The target was the HPt domain-containing protein of Nitrogeniibacter mangrovi.

Target sequence: MNLETLEALGDASVPRLEDDSEAERQALARWLHSTKGALASVGLQALAKAIEEAERDVSDGAVPAPRVNDTVEAIGRRLGPAVAELRRYLETPVCSG

Starting binder sequence: SEFVRMLKRAGNEGEALSLIQLTLFLISEKIRKGEYSLQLLKKWRTTAREMRDFLNGQEESREVREVRRRVERMIRRIERLIRELENN

In silico complex, binder last:
Amino acid sequence: MNLETLEALGDASVPRLEDDSEAERQALARWLHSTKGALASVGLQALAKAIEEAERDVSDGAVPAPRVNDTVEAIGRRLGPAVAELRRYLETPVCSG
Amino acid sequence: SEFVRMLKRAGNEGEALSLIQLTLFLISEKIRKGEYSLQLLKKWRTTAREMRDFLNGQEESREVREVRRRVERMIRRIERLIRELENN
């Protein structure tokens, strides 16, 4: 399990297409592929499937950069806050509450 | 509890099961790395019991049974660690 990928999602460090170059699209596709694998390995299949669809959109080239960025940001919004909230919860003893 | 509120915010069974599995993974990683205390273990035991209670309220399926099995193993693992710390 790649914990660094989950940390990036929790910190809202989700990549985006700035110049919409072929190199940026290939890098985003690689990031999505790695993230899909990490999520599938911990049983988050529905989110992994959403990432698989985003990976296809990025590789298509016909999907404009703003739409790709919106999709990737929506995926981050579904998982990032949950990971961050869970980490904070798990690391905080009850006695402070 | 805070975790029960997170479960309620999940909105459907699939997202709740995903939250449970992610939480189990995070607890397992902290245990493997030795990043725990008696206080934290007792909190995680409560969290895992809340997971079990949620799952016992769901309609039975292969996925629910599998996730429940993982939760029960984690409860036993946490209970062993608590006993070790309290007895040593």

All structures and outcomes described here were computed predictions, not measurements.

## Candidate 1

The binder changes were glutamate 2 to glutamine, phenylalanine 3 to isoleucine and glutamate 50 to lysine. All the original residues touched target Tyr89, Glu50 only faintly, and Phe3 also met target Leu86. Predicted binding was weaker than for the starting design, which remained the current lead. The complex could not be modelled reliably; loss of aromatic packing may have contributed.

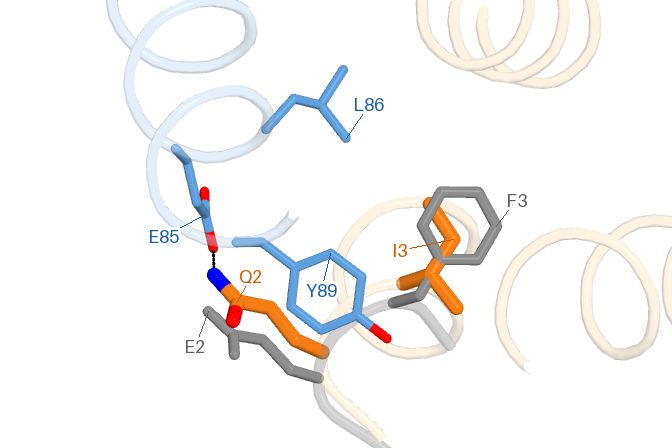
Glutamate 2 to glutamine and phenylalanine 3 to isoleucine, with old side chains gray, new ones orange and target Glu85, Leu86 and Tyr89 blue. Dashes in these pictures mark polar contacts in a single prediction; the discussion ignores those that don't recur across predictions.

## Candidate 2

This candidate changed valine 4 to isoleucine, asparagine 12 to glutamate and glutamine 21 to glycine. Only Gln21 had reached the target, grazing its Val42 and Gly43. The ranking was essentially unchanged, and the current lead stayed. The binder shifted, losing contacts with target Leu86 and Tyr89 at no evident net cost.

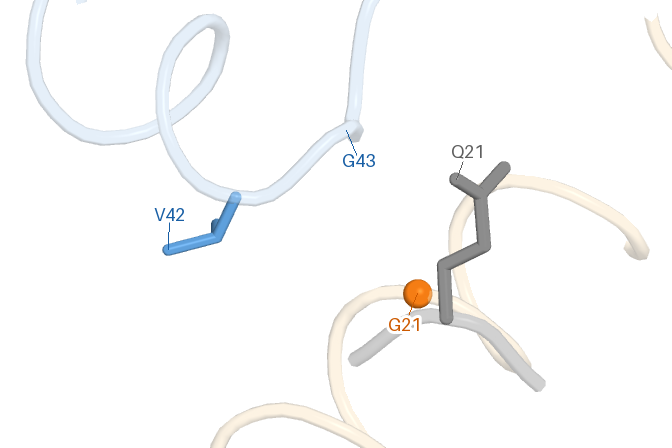
Glutamine 21 to glycine, beside target Val42 and Gly43.

## Candidate 3

Isoleucine 27 to tryptophan and glutamine 39 to isoleucine altered residues resting on target Leu90 and Pro93, respectively; lysine 43 to tryptophan replaced one hydrogen-bonded to the target backbone at Tyr89 and Thr92. The candidate ranked far worse. No dependable binding geometry emerged, possibly because the bulky rings crowded the interface.

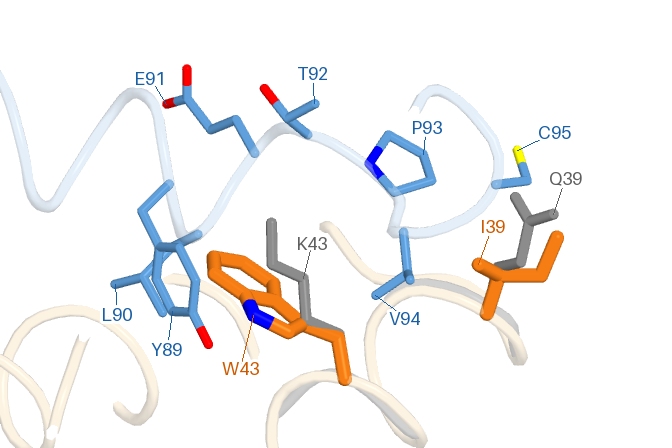
Lysine 43 to tryptophan and glutamine 39 to isoleucine, overlaid on the earlier pose beside target Tyr89 through Cys95.

## Candidate 4

The changes were serine 18 to alanine, leucine 40 to proline and lysine 43 to histidine. Ser18 had brushed target Leu44, while Leu40 lay against target Glu91 and Pro93, near the backbone held by Lys43. The combination was predicted to impair binding. Placement became uncertain; proline may have distorted the binder's third helix.

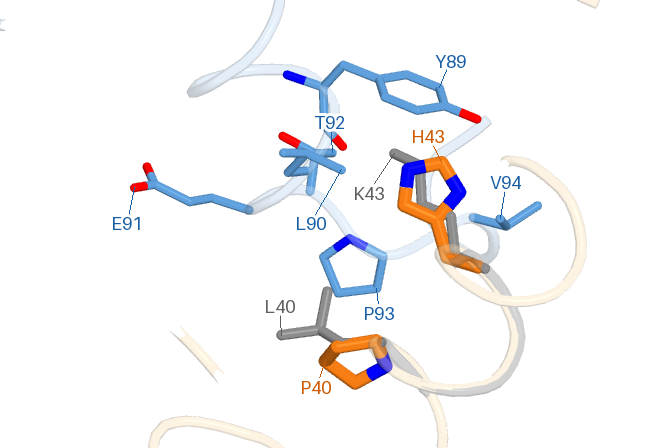
Lysine 43 to histidine and leucine 40 to proline, overlaid on the earlier pose beside target Tyr89 through Val94.

## Candidate 5

Serine 18 to aspartate came with methionine 51 to alanine and glutamate 79 to aspartate. Only Ser18 had touched the target, lightly, at its Leu44. Predicted binding was far stronger, and this became the current lead. Asp18 packed against target Leu44 and Ala46 and hydrogen-bonded to the target backbone at Gln45, Ala46 and Leu47. These residues begin a helix, where exposed backbone NH groups suit a negatively charged carboxylate. Such capping probably outweighed a lost hydrogen bond between binder Thr47 and target Tyr89, although the change was not tested alone.

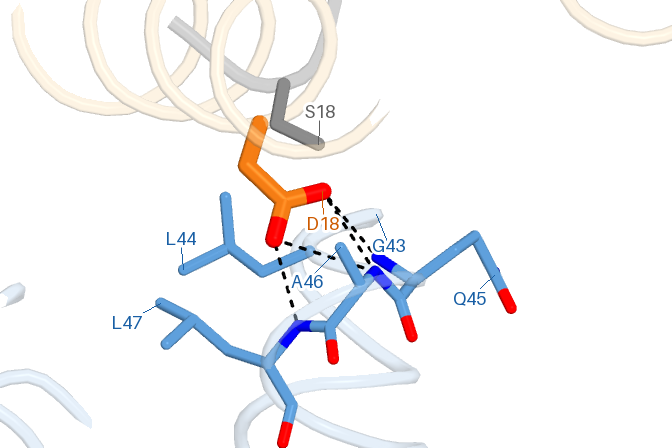
Serine 18 to aspartate, beside target Gly43 through Leu47.

## Candidate 6

Aspartate 18 to tyrosine, leucine 22 to glutamate and lysine 43 to glutamate replaced both backbone-binding residues and a leucine lying against target Leu44, Val83 and Leu86. The candidate was predicted to bind far worse and gave no trustworthy complex. Lost hydrogen bonds and a charge facing a hydrophobic surface were both plausible causes.

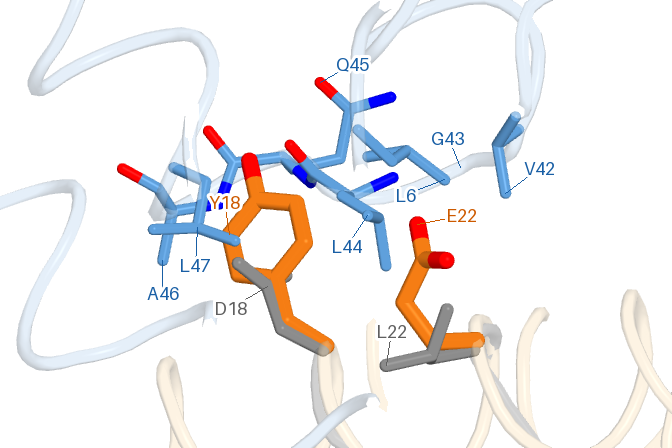
Aspartate 18 to tyrosine and leucine 22 to glutamate, overlaid on the earlier pose beside target Leu6 and Val42 through Leu47.

## Candidate 7

This candidate combined glutamine 21 to asparagine, serine 28 to alanine and glutamine 39 to alanine. Gln21 had contacted target Gly43 and Gln39 target Pro93; Ser28 had no regular partner. Predicted binding was about the same, so the changes were not kept. Asn21 gained a hydrogen bond to the target's Gly43 backbone while Ala39 lost contact, and these effects may have cancelled.

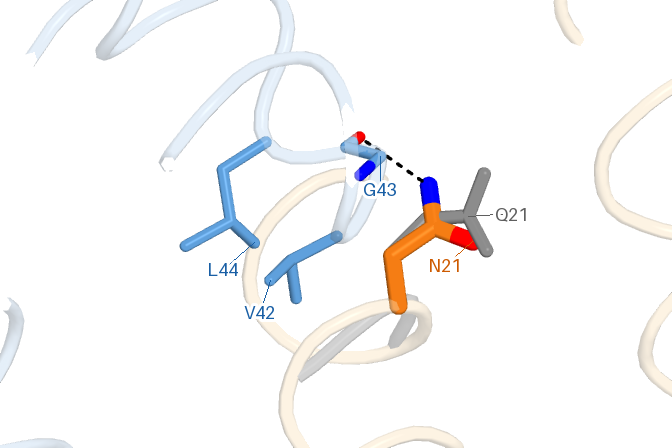
Glutamine 21 to asparagine, beside target Val42, Gly43 and Leu44.

## Candidate 8

Glutamine 21 to asparagine, beside target Gly43, recurred with alanine 10 to glutamine and glutamate 72 to asparagine, at positions lacking stable contacts. The candidate ranked better and became the current lead. Asn21 again bonded to the target backbone, and Gln10 grazed target Arg78. The bond may have helped now that binder Gln39 was retained, but the contributions could not be separated.

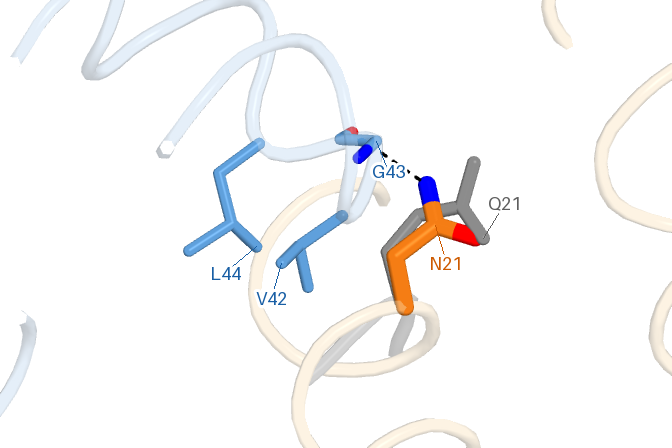
Glutamine 21 to asparagine, with target Val42 through Leu44.

## Candidate 9

The changes were glutamate 2 to tyrosine, glutamate 15 to proline and leucine 22 to methionine. Glu2 had sat near the like-charged target Glu85, Glu15 formed a salt bridge with target Arg78, and Leu22 contacted target Val83 and Leu86. Predicted binding was weaker. Tyr2 hydrogen-bonded to target Glu85 and Met22 additionally reached target Leu44 and Leu79, but Pro15 lost the salt bridge, which may have cost more.

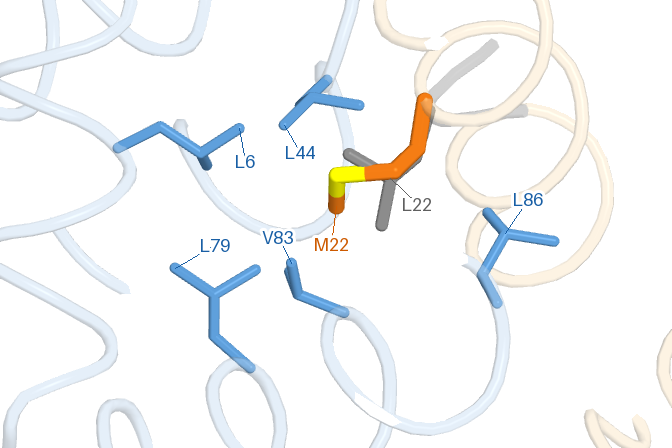
Leucine 22 to methionine, among target Leu6, Leu44, Leu79, Val83 and Leu86.

## Candidate 10

Phenylalanine 3 to proline, aspartate 18 to glutamate and lysine 43 to leucine altered the ring against target Leu86 and Tyr89 and the backbone-binding aspartate and lysine. This was predicted to impair binding severely. Pro3 kept the same neighbours, but Glu18 no longer bonded to target Leu47, Leu43 made no hydrogen bonds, and the salt bridge to target Arg78 disappeared. These polar losses probably contributed.

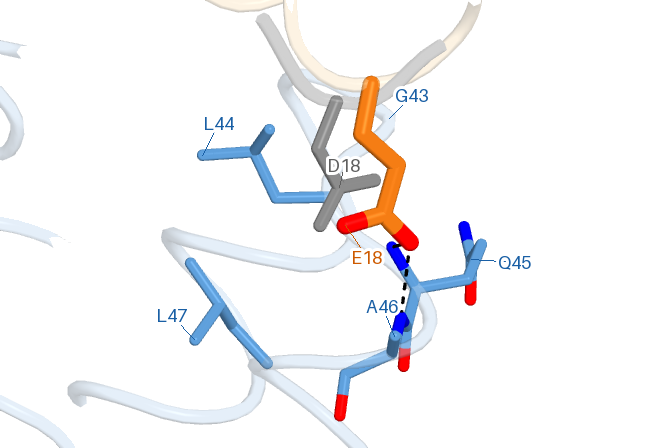
Aspartate 18 to glutamate, beside target Gly43 through Leu47.

## Candidate 11

Lysine 8 to arginine, phenylalanine 54 to tyrosine and valine 67 to threonine involved residues without persistent target contacts. The candidate was predicted to bind better and became the current lead. The new side chains also stayed off the target, but binder Leu22 gained contact with target Leu6, and binder Thr47 regained its hydrogen bond to target Tyr89. The effect was presumably indirect, and the contacts did not reveal which change caused it.

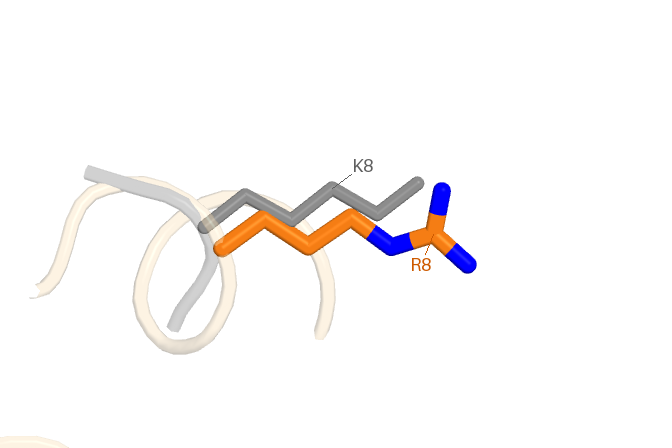
Lysine 8 to arginine, with no target residue near enough to draw.

## Candidate 12

This candidate changed methionine 6 to tyrosine, aspartate 18 to tyrosine and lysine 30 to arginine. Met6 had rested on target Glu85 and Tyr89, Asp18 capped the target helix, and Lys30 formed a salt bridge with target Glu91. It ranked far worse. Arg30 preserved the bridge, but Tyr18 packed without hydrogen bonding and Tyr6 lost target Tyr89. The missing cap was a likely cause.

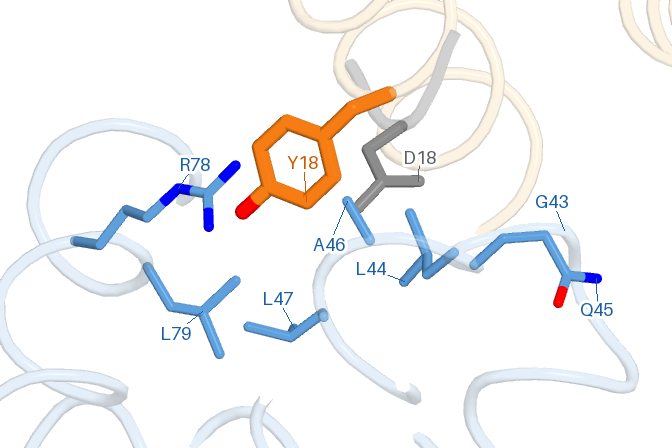
Aspartate 18 to tyrosine, with target Gly43 through Leu47, Arg78 and Leu79.

## Candidate 13

The changes were leucine 22 to tyrosine, phenylalanine 25 to isoleucine and isoleucine 27 to methionine. Leu22 had touched target Leu6, Val83 and Leu86; Phe25, target Met1 through Leu3 and Leu6; and Ile27, target Leu90. Predicted binding was weaker. Met27 kept its partner, but Tyr22 exchanged target Leu86 for Leu44 and Ile25 reached only target Val42, suggesting that shape mattered as well as hydrophobicity.

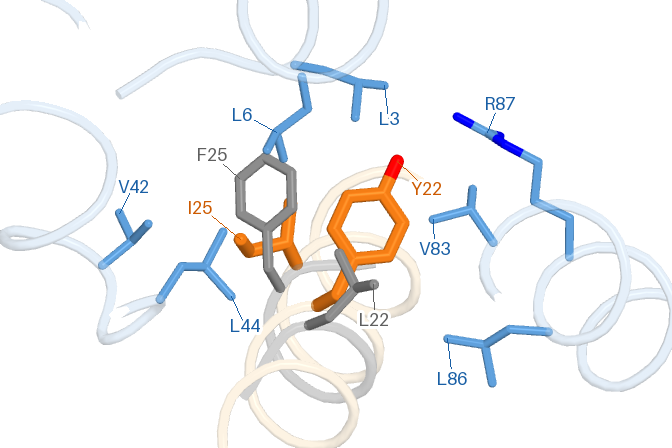
Leucine 22 to tyrosine and phenylalanine 25 to isoleucine, with target Leu3, Leu6, Val42, Leu44, Val83 and Leu86.

## Candidate 14

Aspartate 18 to tyrosine, phenylalanine 25 to tyrosine and arginine 70 to leucine altered the cap, the ring against the target's N-terminus and a residue skimming target Ala40 through Gly43. The candidate was predicted to bind much worse. Its position was too uncertain to assign contacts, though loss of the cap again fitted the result.

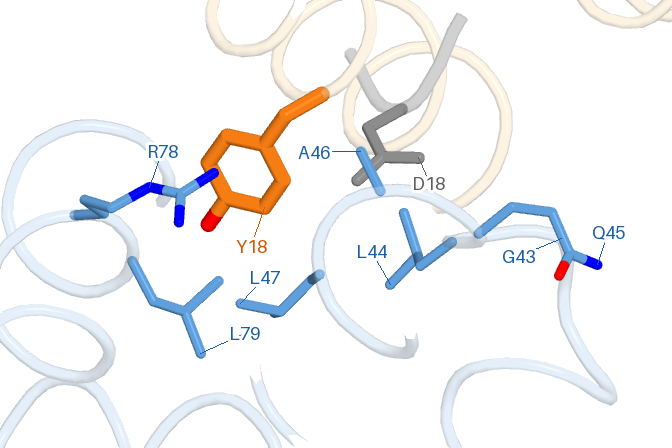
Aspartate 18 to tyrosine, near target Gly43 through Leu47, Arg78 and Leu79.

## Candidate 15

Arginine 9 to alanine accompanied leucine 19 to valine and leucine 22 to proline. Arg9 had formed a salt bridge with target Glu85, and both leucines touched target Leu86. Predicted binding was far weaker, with no reliable docked arrangement. Alanine could not make the bridge, and proline probably disrupted the binder's second helix.

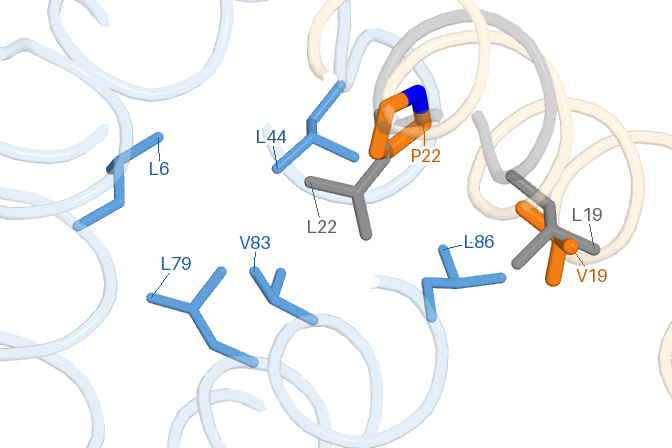
Leucine 22 to proline and leucine 19 to valine, among target Leu6, Leu44, Leu79, Val83 and Leu86.

## Candidate 16

Aspartate 18 to glutamate, leucine 22 to alanine and phenylalanine 25 to valine lengthened the cap and shrank residues contacting target Leu6. The candidate ranked far worse. Glu18 missed the backbone of target Gln45, Ala22 only grazed the target, and Val25 lost target Met1 through Leu3. Poorer capping and thinner packing probably combined.

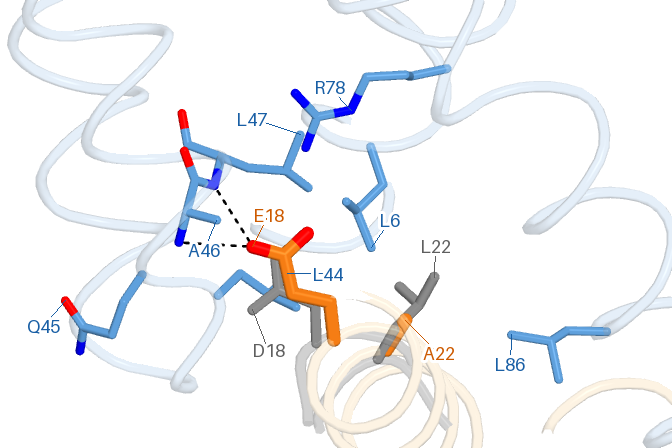
Aspartate 18 to glutamate and leucine 22 to alanine, with target Leu6, Leu44 through Leu47 and Leu86.

## Candidate 17

Aspartate 18 to histidine, threonine 23 to tryptophan and glutamine 39 to tyrosine replaced the cap and residues touching target Leu90 and Pro93. Together they were predicted to impair binding greatly. Trp23 and Tyr39 broadened their contacts, but His18 made no backbone hydrogen bonds and the binder's first helix lost some packing, losses that apparently dominated.

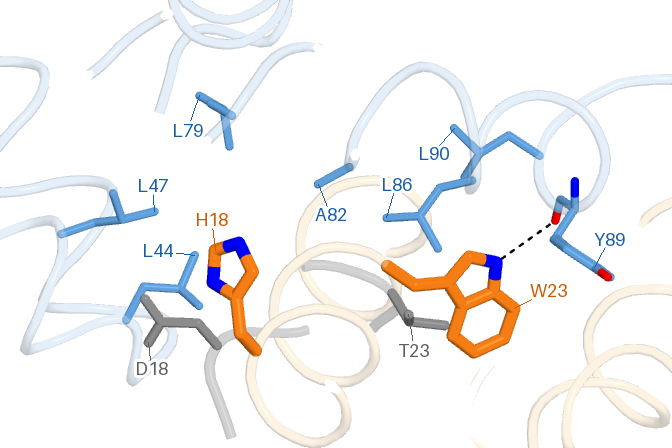
Aspartate 18 to histidine and threonine 23 to tryptophan, with target Leu44, Leu47, Leu86, Tyr89 and Leu90.

## Candidate 18

Aspartate 18 to isoleucine, at the cap, came with lysine 33 to methionine and glutamine 39 to tryptophan. Lys33 had brushed target Leu3, and Gln39 rested on target Pro93. Predicted binding was much weaker. Met33 made no lasting contact, Trp39 moved to target Thr92, and Ile18 packed against target Leu44, Ala46 and Leu47. Hydrophobic contact seemingly could not replace the cap's hydrogen bonds.

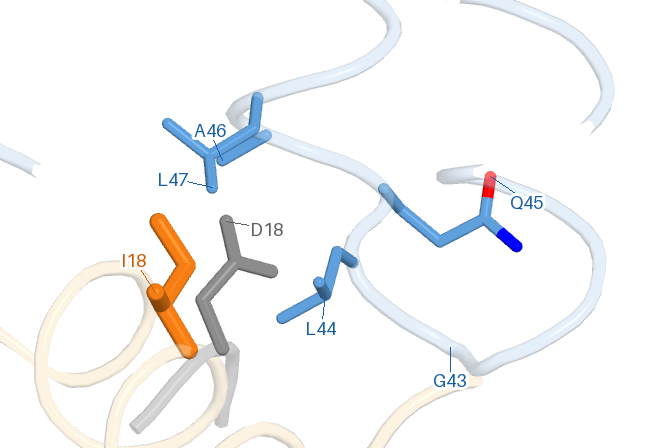
Aspartate 18 to isoleucine, beside target Gly43 through Leu47.

## Candidate 19

The changes were valine 4 to leucine, lysine 43 to arginine and threonine 47 to isoleucine. Val4 had no stable partner, Lys43 bonded to the target backbone at Tyr89 and Thr92, and Thr47 hydrogen-bonded to target Tyr89. The candidate ranked far worse. Arg43 lost the bond to target Thr92 and Ile47 offered only packing, losses that a new backbone hydrogen bond from binder Phe3 to target Tyr89 apparently did not offset.

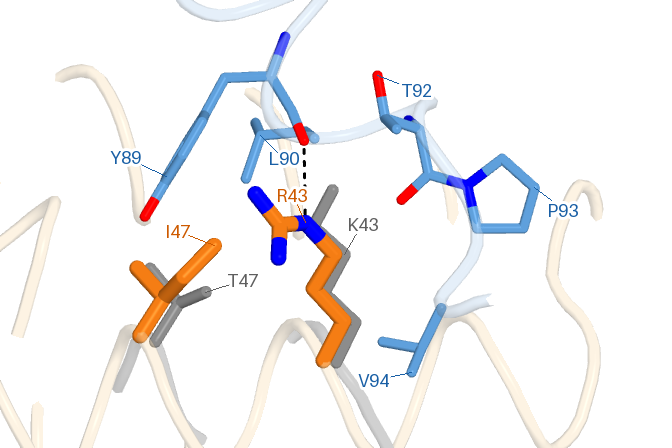
Lysine 43 to arginine and threonine 47 to isoleucine, with target Tyr89, Leu90 and Thr92 through Val94.

## Overall design

Candidate 11, which also carried the changes from candidates 5 and 8, ranked best and was predicted to bind far better than the starting design.

Final binder sequence: SEFVRMLRRQGNEGEALDLINLTLFLISEKIRKGEYSLQLLKKWRTTAREARDYLNGQEESREVRETRRRVNRMIRRIDRLIRELENN

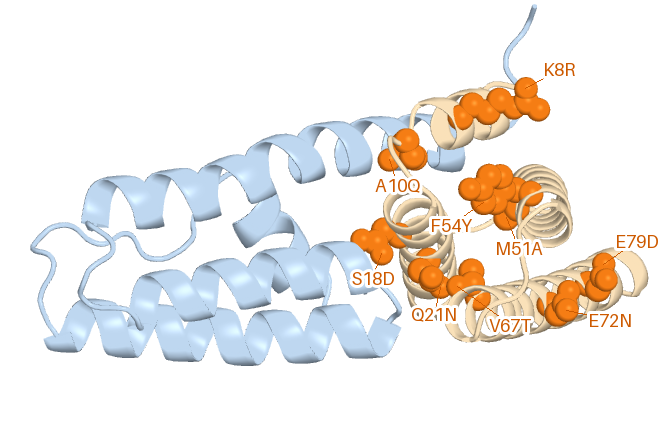
The final complex, with the target pale blue, the binder pale orange and side chains differing from the start as orange spheres.

Although changes were always tested in groups, the predictions favored a hydrophobic centre flanked by hydrogen bonds to the target backbone. Binder Leu19, Leu22, Thr23, Leu26 and Ile27 covered the target surface around Val83, Leu86 and Leu90, while binder Phe25 covered the target's N-terminus. On one flank, the preferred residues were short and polar: aspartate at binder position 18 to cap the target helix and, less certainly, asparagine at 21. On the other, binder Lys43, Trp44 and Thr47 hydrogen-bonded to the target stretch from Tyr89 to Thr92. Binder Phe3 and Met6 added packing on target Tyr89, and binder Arg9 and Lys30 paired with target Glu85 and Glu91.

The predictions disfavored every candidate that replaced binder Asp18, Leu22, Phe25 or Lys43, even conservatively, and every one that put proline into an interface helix. They also argued against trading backbone hydrogen bonds for extra bulk.